The starting design was a 92-residue minibinder that laid a beta sheet and its last helix against a ferric uptake regulator of the Fur family from Lentzea.

The target sequence, possibly one domain of the protein: MNQSQQIINMRFVLAVLGRDGAFIRAHELHRRIHDLGRPIGMSTVYRALRDLVKRELVDVMVGEHSQRWYRRCSSRPHHHLVCSMCHSTVEIPAHSSPLPAWVTEEATGFTDVVVRVTITGTCAECT

The starting binder: GELVRILEAKTKDFDILLFPDENMPEALFFLILKNGEVERVGSIKKSDAEKIKTKKEFLEALKKAGLEKYGVTEEDIEIKEGNEKNVDELLQ

Backbone model:
Amino acid sequence: MNQSQQIINMRFVLAVLGRDGAFIRAHELHRRIHDLGRPIGMSTVYRALRDLVKRELVDVMVGEHSQRWYRRCSSRPHHHLVCSMCHSTVEIPAHSSPLPAWVTEEATGFTDVVVRVTITGTCAECT
Amino acid sequence: GELVRILEAKTKDFDILLFPDENMPEALFFLILKNGEVERVGSIKKSDAEKIKTKKEFLEALKKAGLEKYGVTEEDIEIKEGNEKNVDELLQ
């Protein structure tokens, strides 16, 4: 596999998903890409989505019958809920309530602090 | 690993991305976004945009494709190079 093309495909898929899009099926993403006039194969779409999910740039939600839904991660601060069995990832929106004070106190003296929380467990589909 | 270049321009109103496509080696595809939504898709003949490596070459490719109306300057252009070891930086 050409790594240069795979990285480019990932960047392209991120652009098509957009930052405020709804969760969609991979087949719907493929159809949108075809309608735009770029006829890439379904396997290419799945590979890009798989790698983007692994890199936490795309969330996957696993529904009934193991259907997978994909969404580009929000640009807002958020956290991740990850299934340890199927690796599906859901962002948890940052609330108006701040993180516990001890989290920010541990970063005293640092600038440009970014806090990311990952919660792992077994999702309902894998229970 | 193989060196990859990410070719994009970000203006106030538009994002413009250029992509090669292994199934159409004669072309570079472009994708234009306005406010995060797809505005336009098309292609550039590679004879007009052979191996874009510099910001000046990027601007020439846009001019030849009739895309200069989007007002891209060199300051708007970001050409990121890297490989598998720094993919996250390339995808930002």
């Amino acid at each position: 596999m050409n790594q240069s093309q795979q990285i480019i495909n990932m960047r392209f898929v991120l652009a098509v998903l957009g930052r405020d899009g709804a969760f969609i099926r991979a087949h719907e993403l493929h159809r949108r890409i075809h309608d735009l006039g770029r006829p890439i194969g379904m396997s290419t779409v799945y590979r890009a989505l798989r790698d983007l999910v692994k890199r936490e740039l795309v969330d996957v939600m696993v529904g009934e019958h193991s259907q997978r839904w994909y969404r580009r991660c929000s640009s807002r601060p958020h956290h991740h809920l990850v299934c340890s069995m199927c690796h599906s990832t859901v962002e948890i929106p940052a609330h108006s309530s701040p993180l516990p004070a001890w989290v920010t106190e541990e970063a005293t003296g640092f600038t440009d602090v970014v806090v990311r929380v990952t919660i792992t467990g077994t999702c309902a589909e894998c229970t | 690993g193989e060196l990859v270049r990410i070719l994009e321009a970000k203006t106030k109103d538009f994002d413009i991305l250029l992509f090669p496509d292994e199934n159409m080696p004669e072309a570079l595809f472009f994708l234009i976004l306005k406010n995060g939504e797809v505005e336009r898709v098309g292609s550039i003949k590679k004879s007009d945009a052979e191996k874009i490596k510099t910001k000046k070459e990027f601007l020439e490719a846009l001019k030849k494709a009739g895309l200069e109306k989007y007002g891209v300057t060199e300051e708007d252009i970001e050409i990121k190079e890297g490989n598998e070891k720094n993919v996250d930086e390339l995808l930002q």

Much of the interface centered on the target's first helix. From the sheet, binder Val4 and Phe19 covered target Ile7, Ile8 and Phe12 between them, while Val38 reached target Leu36. From the binder's helix, Val87 and Leu90 rested on target Ile7, and Leu91 on Met10, Arg11 and Leu57. Binder Glu8, Asp21 and Asp88 formed salt bridges with target Arg11, Arg38 and Arg55, respectively.

All the structures and effects that follow are a model's predictions, plausible but unverified by experiment. Each round edited the template, meaning the best design so far, and edited positions always belong to the binder.

## Round 1: Glu84

We begin with Glu84 to Asn, in a loop where the glutamate grazed target Gln3, Ile7 and Arg55. With this edit present, the binder's hold was predicted to stay about the same. Asparagine packed against target Gln3 and hydrogen-bonded to it, but a bond at an exposed edge may do little more than replace one to water. The template stayed.

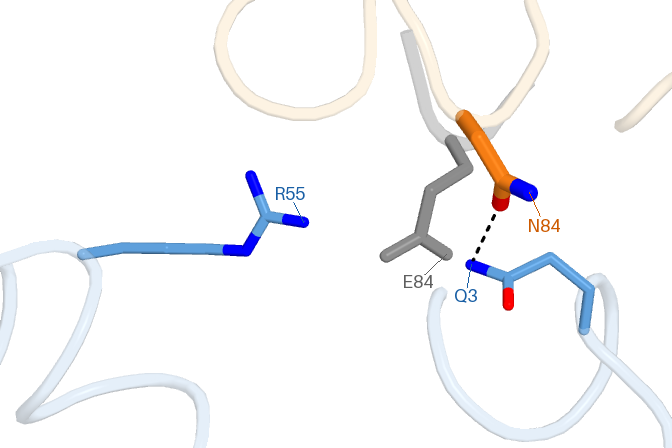
Glu84 to Asn near target Gln3 and Arg55, with the old side chain gray, the new one orange and target residues blue. Here and below, any dashes link polar atoms that lie close in one sampled model; only those that persist from model to model count as bonds in the text.

## Round 2: Glu84 again

The same lightly engaged glutamate was then changed from Glu84 to Lys. All told, this variant was expected to bind much like the template, and it was not kept. Lysine lay against target Gln3. With negative, neutral and positive side chains all faring alike, charge seemed to matter little here.

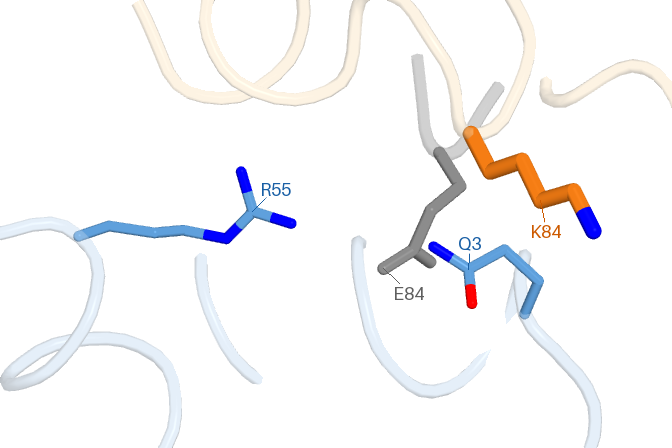
Glu84 to Lys, with target Gln3 and Arg55.

## Round 3: Val38 and Leu91

Next came Val38 to Phe, on the fourth strand against target Leu36, and Leu91 to Tyr, on the helix against target Met10, Arg11 and Leu57. For the complex, the pair was predicted to reduce affinity, and it was dropped. The model could not place the binder with confidence, leaving no contacts to read. Either ring may have been too bulky for its site.

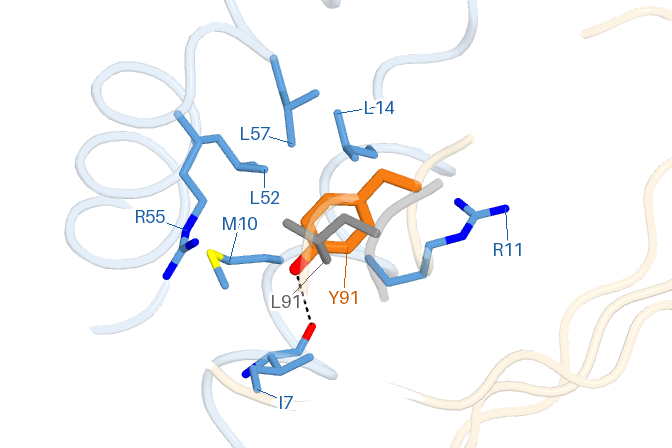
Leu91 to Tyr, among target residues including Met10, Arg11, Leu14 and Leu57.

## Round 4: Leu31

Leu31 to His replaced a third-strand residue that touched target Phe12 and Ala15. Introducing it was predicted to leave binding essentially intact, and the template stood. Histidine kept only the Phe12 contact. Binder Val38 picked up target Ala15 and Val16 while Phe19 lost target Phe12, so gains and losses may have canceled.

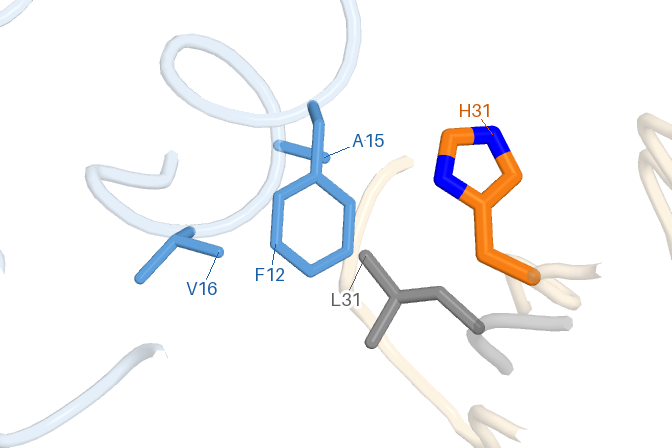
Leu31 to His, facing target Phe12, Ala15 and Val16.

## Round 5: Phe30 and Arg40

Phe30 to Tyr and Arg40 to Lys altered neighboring strands, where neither residue had a steady contact with the target. Provided both were present, the modelled hold tightened, and this became the template. The new side chains had no steady contacts either, although binder Phe29 gained one with target Phe12. The sheet may have settled differently, but the contacts say little about why, or about which edit mattered.

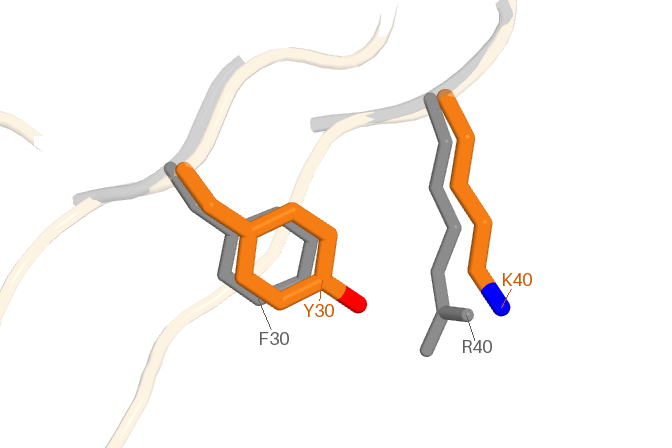
Phe30 to Tyr and Arg40 to Lys, with no target residue near enough to draw.

## Round 6: Val4 and Val87

Here the edits were Val4 to Tyr and Val87 to Phe. The first valine touched target Ser4, Ile7 and Ile8, and the second Ile7 and Arg55. All told, the variant was predicted to bind more weakly and was set aside. Tyr4 traded target Ile8 for Gln3, and Phe87 added Met10, but binder Phe19, Pro20 and Phe29 each lost a contact. Two large rings around target Ile7 may have disturbed the fit farther along the helix.

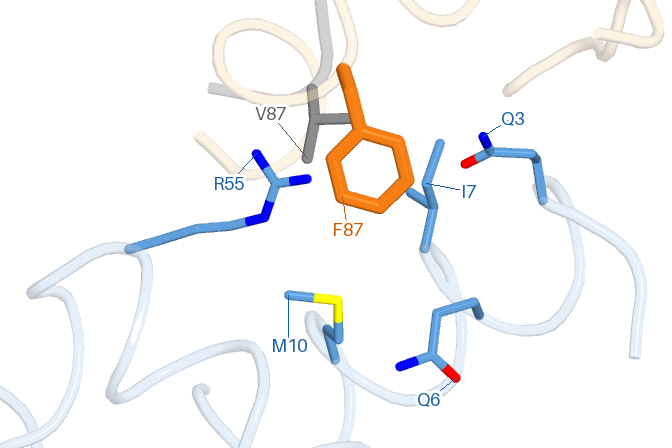
Val87 to Phe, with nearby target residues including Ile7, Met10 and Arg55.

## Round 7: Glu2 and Glu8

Glu2 to Arg changed a loop residue with a backbone hydrogen bond to target Ser4, and Glu8 to Gln changed the first strand's partner for target Arg11. In the modelled complex, the combination lowered affinity, so it was discarded. Both new residues only brushed those partners. Glutamine lacks the charge for a salt bridge, a plausible cause, though the lost bond to Ser4 could also have counted.

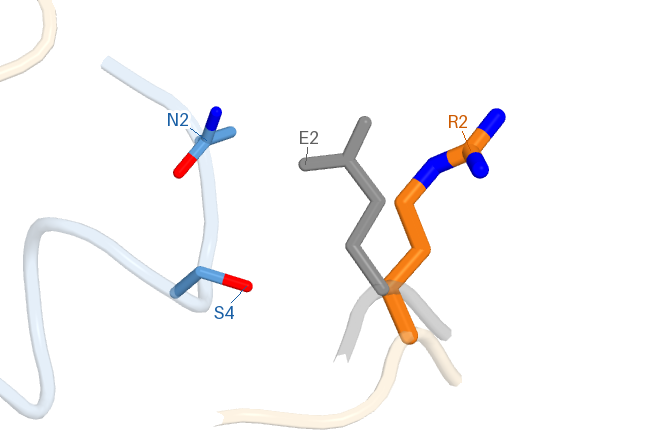
Glu2 to Arg, beside target Asn2 and Ser4.

## Round 8: Leu31 and Leu90

Leu31 to Tyr and Leu90 to Ile replaced residues resting on target Phe12 and Ile7, respectively. Introducing them lowered predicted binding, and neither was kept. Tyr31 touched target Phe12 and Ala15, but binder Phe19 and Phe29 both lost Phe12, and Ile90 scarcely reached Ile7. The tyrosine may have crowded its neighbors, or isoleucine's earlier branching may have spoiled the helix contact.

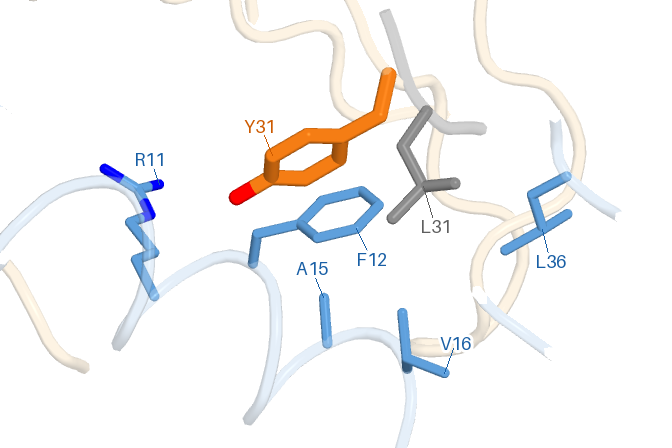
Leu31 to Tyr, with target residues including Phe12, Ala15 and Leu36.

## Round 9: Leu3 and Leu90

This round combined Leu3 to Gln, at a loop residue skimming target Ser4, with Leu90 to Glu, at the contact with target Ile7. With both present, the hold was expected to loosen, and the template remained. Gln3 skimmed Ser4 as before, while Glu90 had no lasting contact, and binder Asp21 lost its bridge to target Arg38. A carboxylate is a poor partner for isoleucine, which makes position 90 the likelier cause.

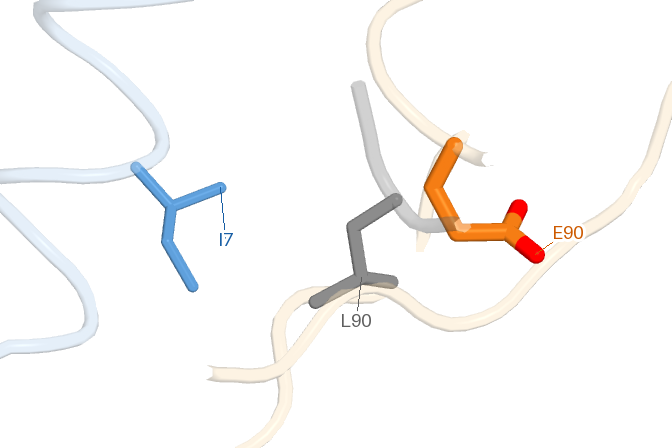
Leu90 to Glu, opposite target Ile7.

## Round 10: Glu2 and Phe19

Glu2 to Phe revisited the backbone bond to target Ser4, while Phe19 to Trp enlarged a second-strand ring lying on target Ile8, Arg11 and Phe12. All told, the computed binding was about unchanged, and the pair was not adopted. The pose shifted, and Phe2 came away from the target. Trp19 kept target Ile8 and Phe12, and exchanged Arg11 for packing and a backbone hydrogen bond with Arg38, perhaps offsetting the losses.

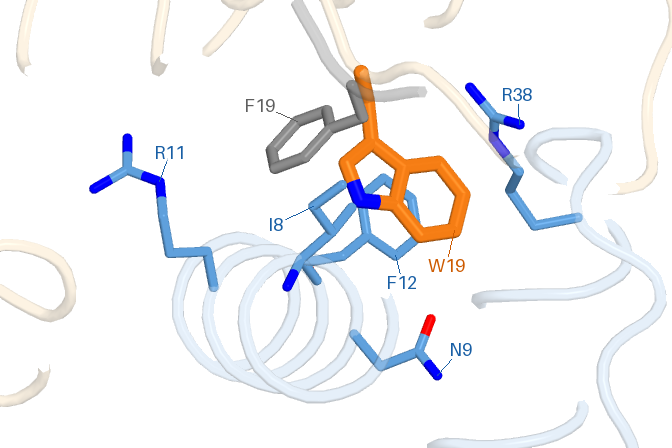
Phe19 to Trp, with target residues including Ile8, Arg11, Phe12 and Arg38.

## Round 11: Glu22

Glu22 to Gln removed the charge from a loop residue that lay against target Gln5. For the complex, this was predicted to enhance affinity, and it became the template. Gln22 kept that packing, added a backbone hydrogen bond to Gln5 and hydrogen-bonded to target Asn2. Nearby, binder Asp21 bonded to target Gln5, and the Phe19 backbone to target Arg38. An amide can both donate and accept hydrogen bonds, which probably helped the loop settle against these polar residues.

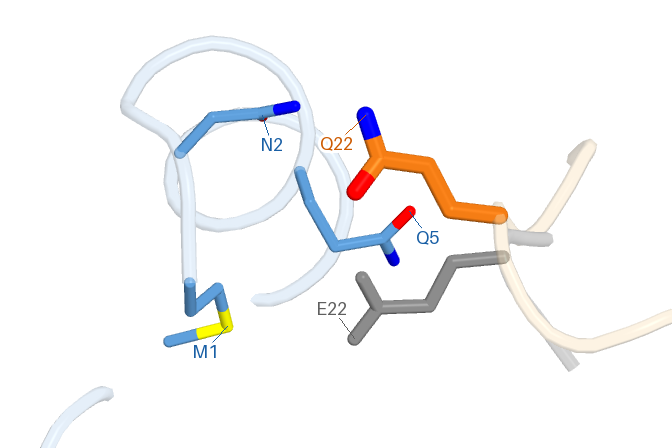
Glu22 to Gln, with target Met1, Asn2 and Gln5.

## Round 12: Glu2 and Gln92

Glu2 to Ile and Gln92 to Asn changed the two ends of the binder. The glutamate lightly touched target Asn2 and Ser4, and the glutamine Arg11 and Arg19. Introducing the pair was expected to lower binding, and it was left behind. Neither replacement held a contact, and the pose moved. Binder Asp21 lost its links to target Gln5 and Arg38, while Lys10 approached the like charge of target Arg19. That rearrangement probably cost more than the faint end contacts did.

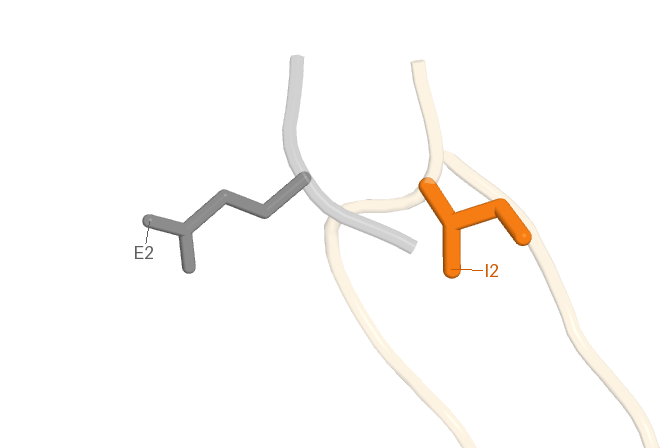
Glu2 to Ile, with the old binder laid onto the new pose and no target residue close enough to show.

## Round 13: Leu3 and Asp88

Leu3 to Met, at the glancing contact with target Ser4, came with Asp88 to Asn, at the salt bridge to target Arg55. With these present, the predicted hold loosened, and the template stayed. Met3 behaved like the leucine. Asn88 hydrogen-bonded to target Arg55, including its backbone, but neutral bonds may not have made up for the charge pair. The binder loop around Asp21 also lost hydrogen bonds.

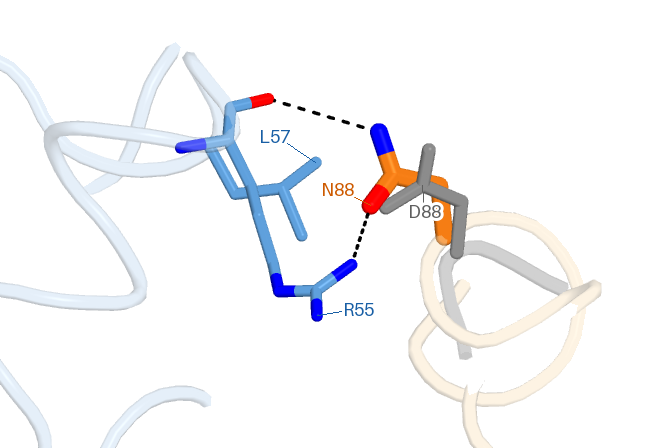
Asp88 to Asn, with target Arg55 and Leu57.

## Round 14: Leu17

Leu17 to Glu put an acid on the second strand, where leucine by now only grazed target Arg11. All told, the variant was predicted to bind more weakly, and it was dropped. Glu17 did form a salt bridge with Arg11, but the pose shifted. The backbones of binder Phe19 and Pro20 lost their bonds to target Arg38, and Asp21 its bond to target Gln5. The new bridge apparently came at the expense of a more useful network.

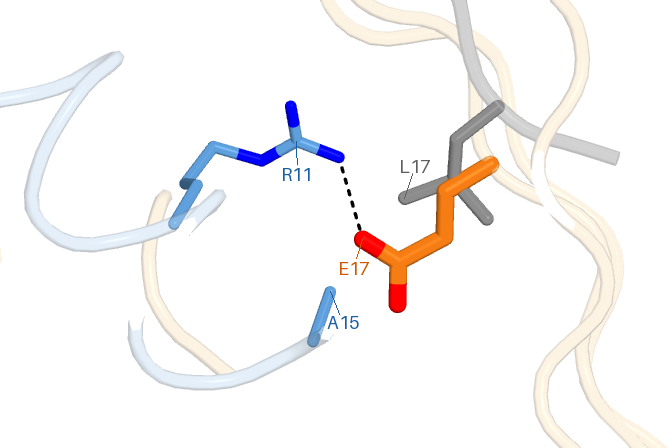
Leu17 to Glu, with target Arg11 and Ala15.

## Round 15: Leu17 and Asn23

Leu17 to Ser changed that same contact with target Arg11, alongside Asn23 to Asp, in a loop position with no steady partner. In the modelled complex, the pair enhanced affinity and became the template. Ser17 still only grazed Arg11, Asp23 remained free, and binder Pro20 regained target Ile8. A small side chain may have eased the fit, or the aspartate may have steadied the loop; the contacts do not settle it.

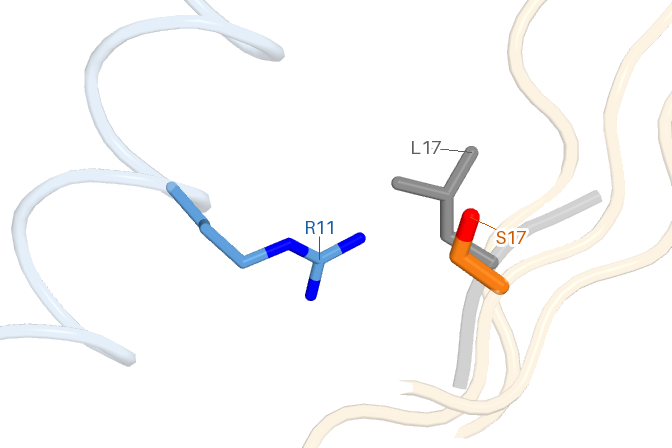
Leu17 to Ser, near target Arg11.

## Round 16: Val38 and Asp88

Val38 to Ala trimmed the contact with target Leu36, and Asp88 to Ser replaced the acid paired with target Arg55. Introducing both was predicted to lower binding sharply, and neither was kept. The shorter side chains hardly reached their partners, and the binder shifted, losing hydrogen bonds to target Ser4, Gln5 and Arg38. Weakening two separate anchors at once probably let it slide.

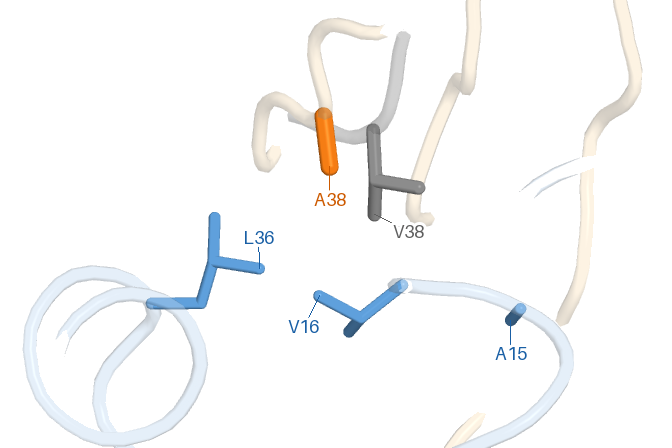
Val38 to Ala, with target Ala15, Val16 and Leu36.

## Round 17: Glu8

Glu8 to Asp shortened the acid bridging to target Arg11 by one carbon. With this edit present, the hold was expected to loosen, so glutamate stayed. The salt bridge survived, and the only contact lost was between binder Leu28 and target Gly37. A shorter reach may have strained the fit, though the contacts offer little explanation.

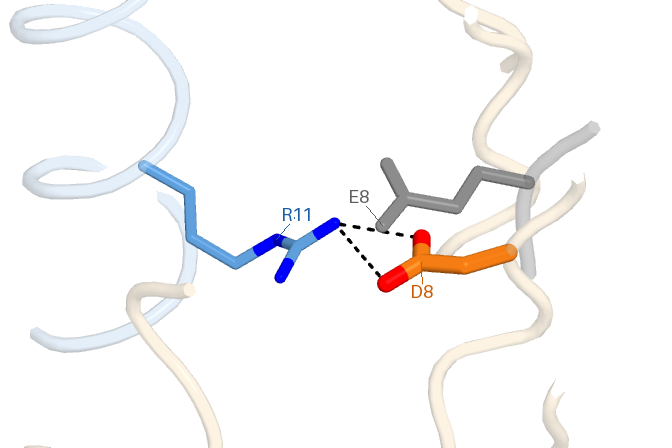
Glu8 to Asp, with target Arg11.

## Round 18: Leu28 and Tyr30

Leu28 to Val and Tyr30 to Phe both altered the third strand. Leu28 lay on target Gly37, while Tyr30 had by now come to pack against target Phe12, Leu36 and Arg38 and to hydrogen-bond to the Leu36 backbone. All told, the variant was predicted to bind far more weakly and was discarded. Val28 fell out of contact. Phe30 kept target Phe12 and Leu36 but lost Arg38 and, lacking a hydroxyl, the hydrogen bond. Together, the edits probably released this stretch of the target.

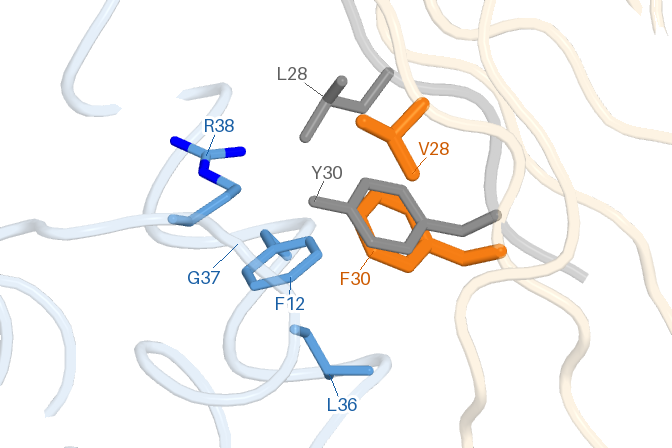
Tyr30 to Phe and Leu28 to Val, with target Phe12, Leu36, Gly37 and Arg38.

## The resulting design

The best design was the template from round 15: GELVRILEAKTKDFDISLFPDQDMPEALFYLILKNGEVEKVGSIKKSDAEKIKTKKEFLEALKKAGLEKYGVTEEDIEIKEGNEKNVDELLQ

It carried Leu17 to Ser, Glu22 to Gln, Asn23 to Asp, Phe30 to Tyr and Arg40 to Lys. It was predicted to bind far better than the starting design, with a confidently modelled interface.

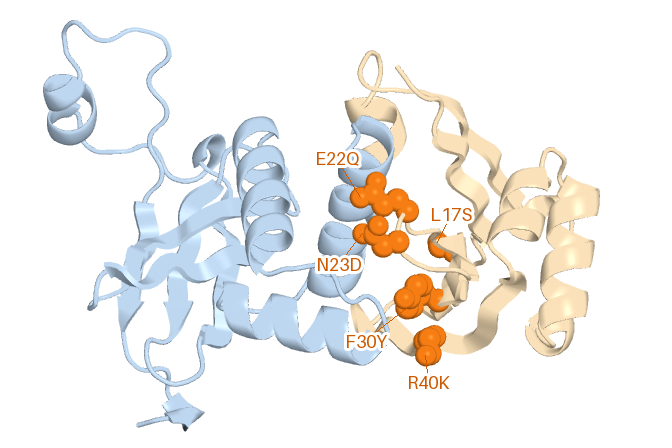
The final complex, with the target pale blue, the binder pale orange and side chains that differ from the start as orange spheres.

So what does this target want? The predictions favored compact hydrophobic side chains along its first helix: binder Val4, Val87 and Leu90 around target Ile7, and Leu91 against target Met10, Arg11, Leu14 and Leu57. They favored aromatic rings at binder 19 and 30 over target Phe12, with Tyr30 also bonding to the target Leu36 backbone, flanked by binder Leu28 and Val38. The polar partners were binder Glu8 for target Arg11, Asp21 for Arg38, Asp88 for Arg55, and a neutral amide at 22 for Gln5. Binder position 84 tolerated each charge tried.

The predictions argued against large rings at binder 4, 38, 87 and 91, against trimming 28 or 38, and against neutralizing the acids at 8 and 88, although all of these were tried only in pairs. Single edits argued against shortening Glu8 or placing glutamate at 17. Above all, they favored preserving the hydrogen bonds from binder residues 19 to 22 to target Gln5 and Arg38, even over gaining a new salt bridge.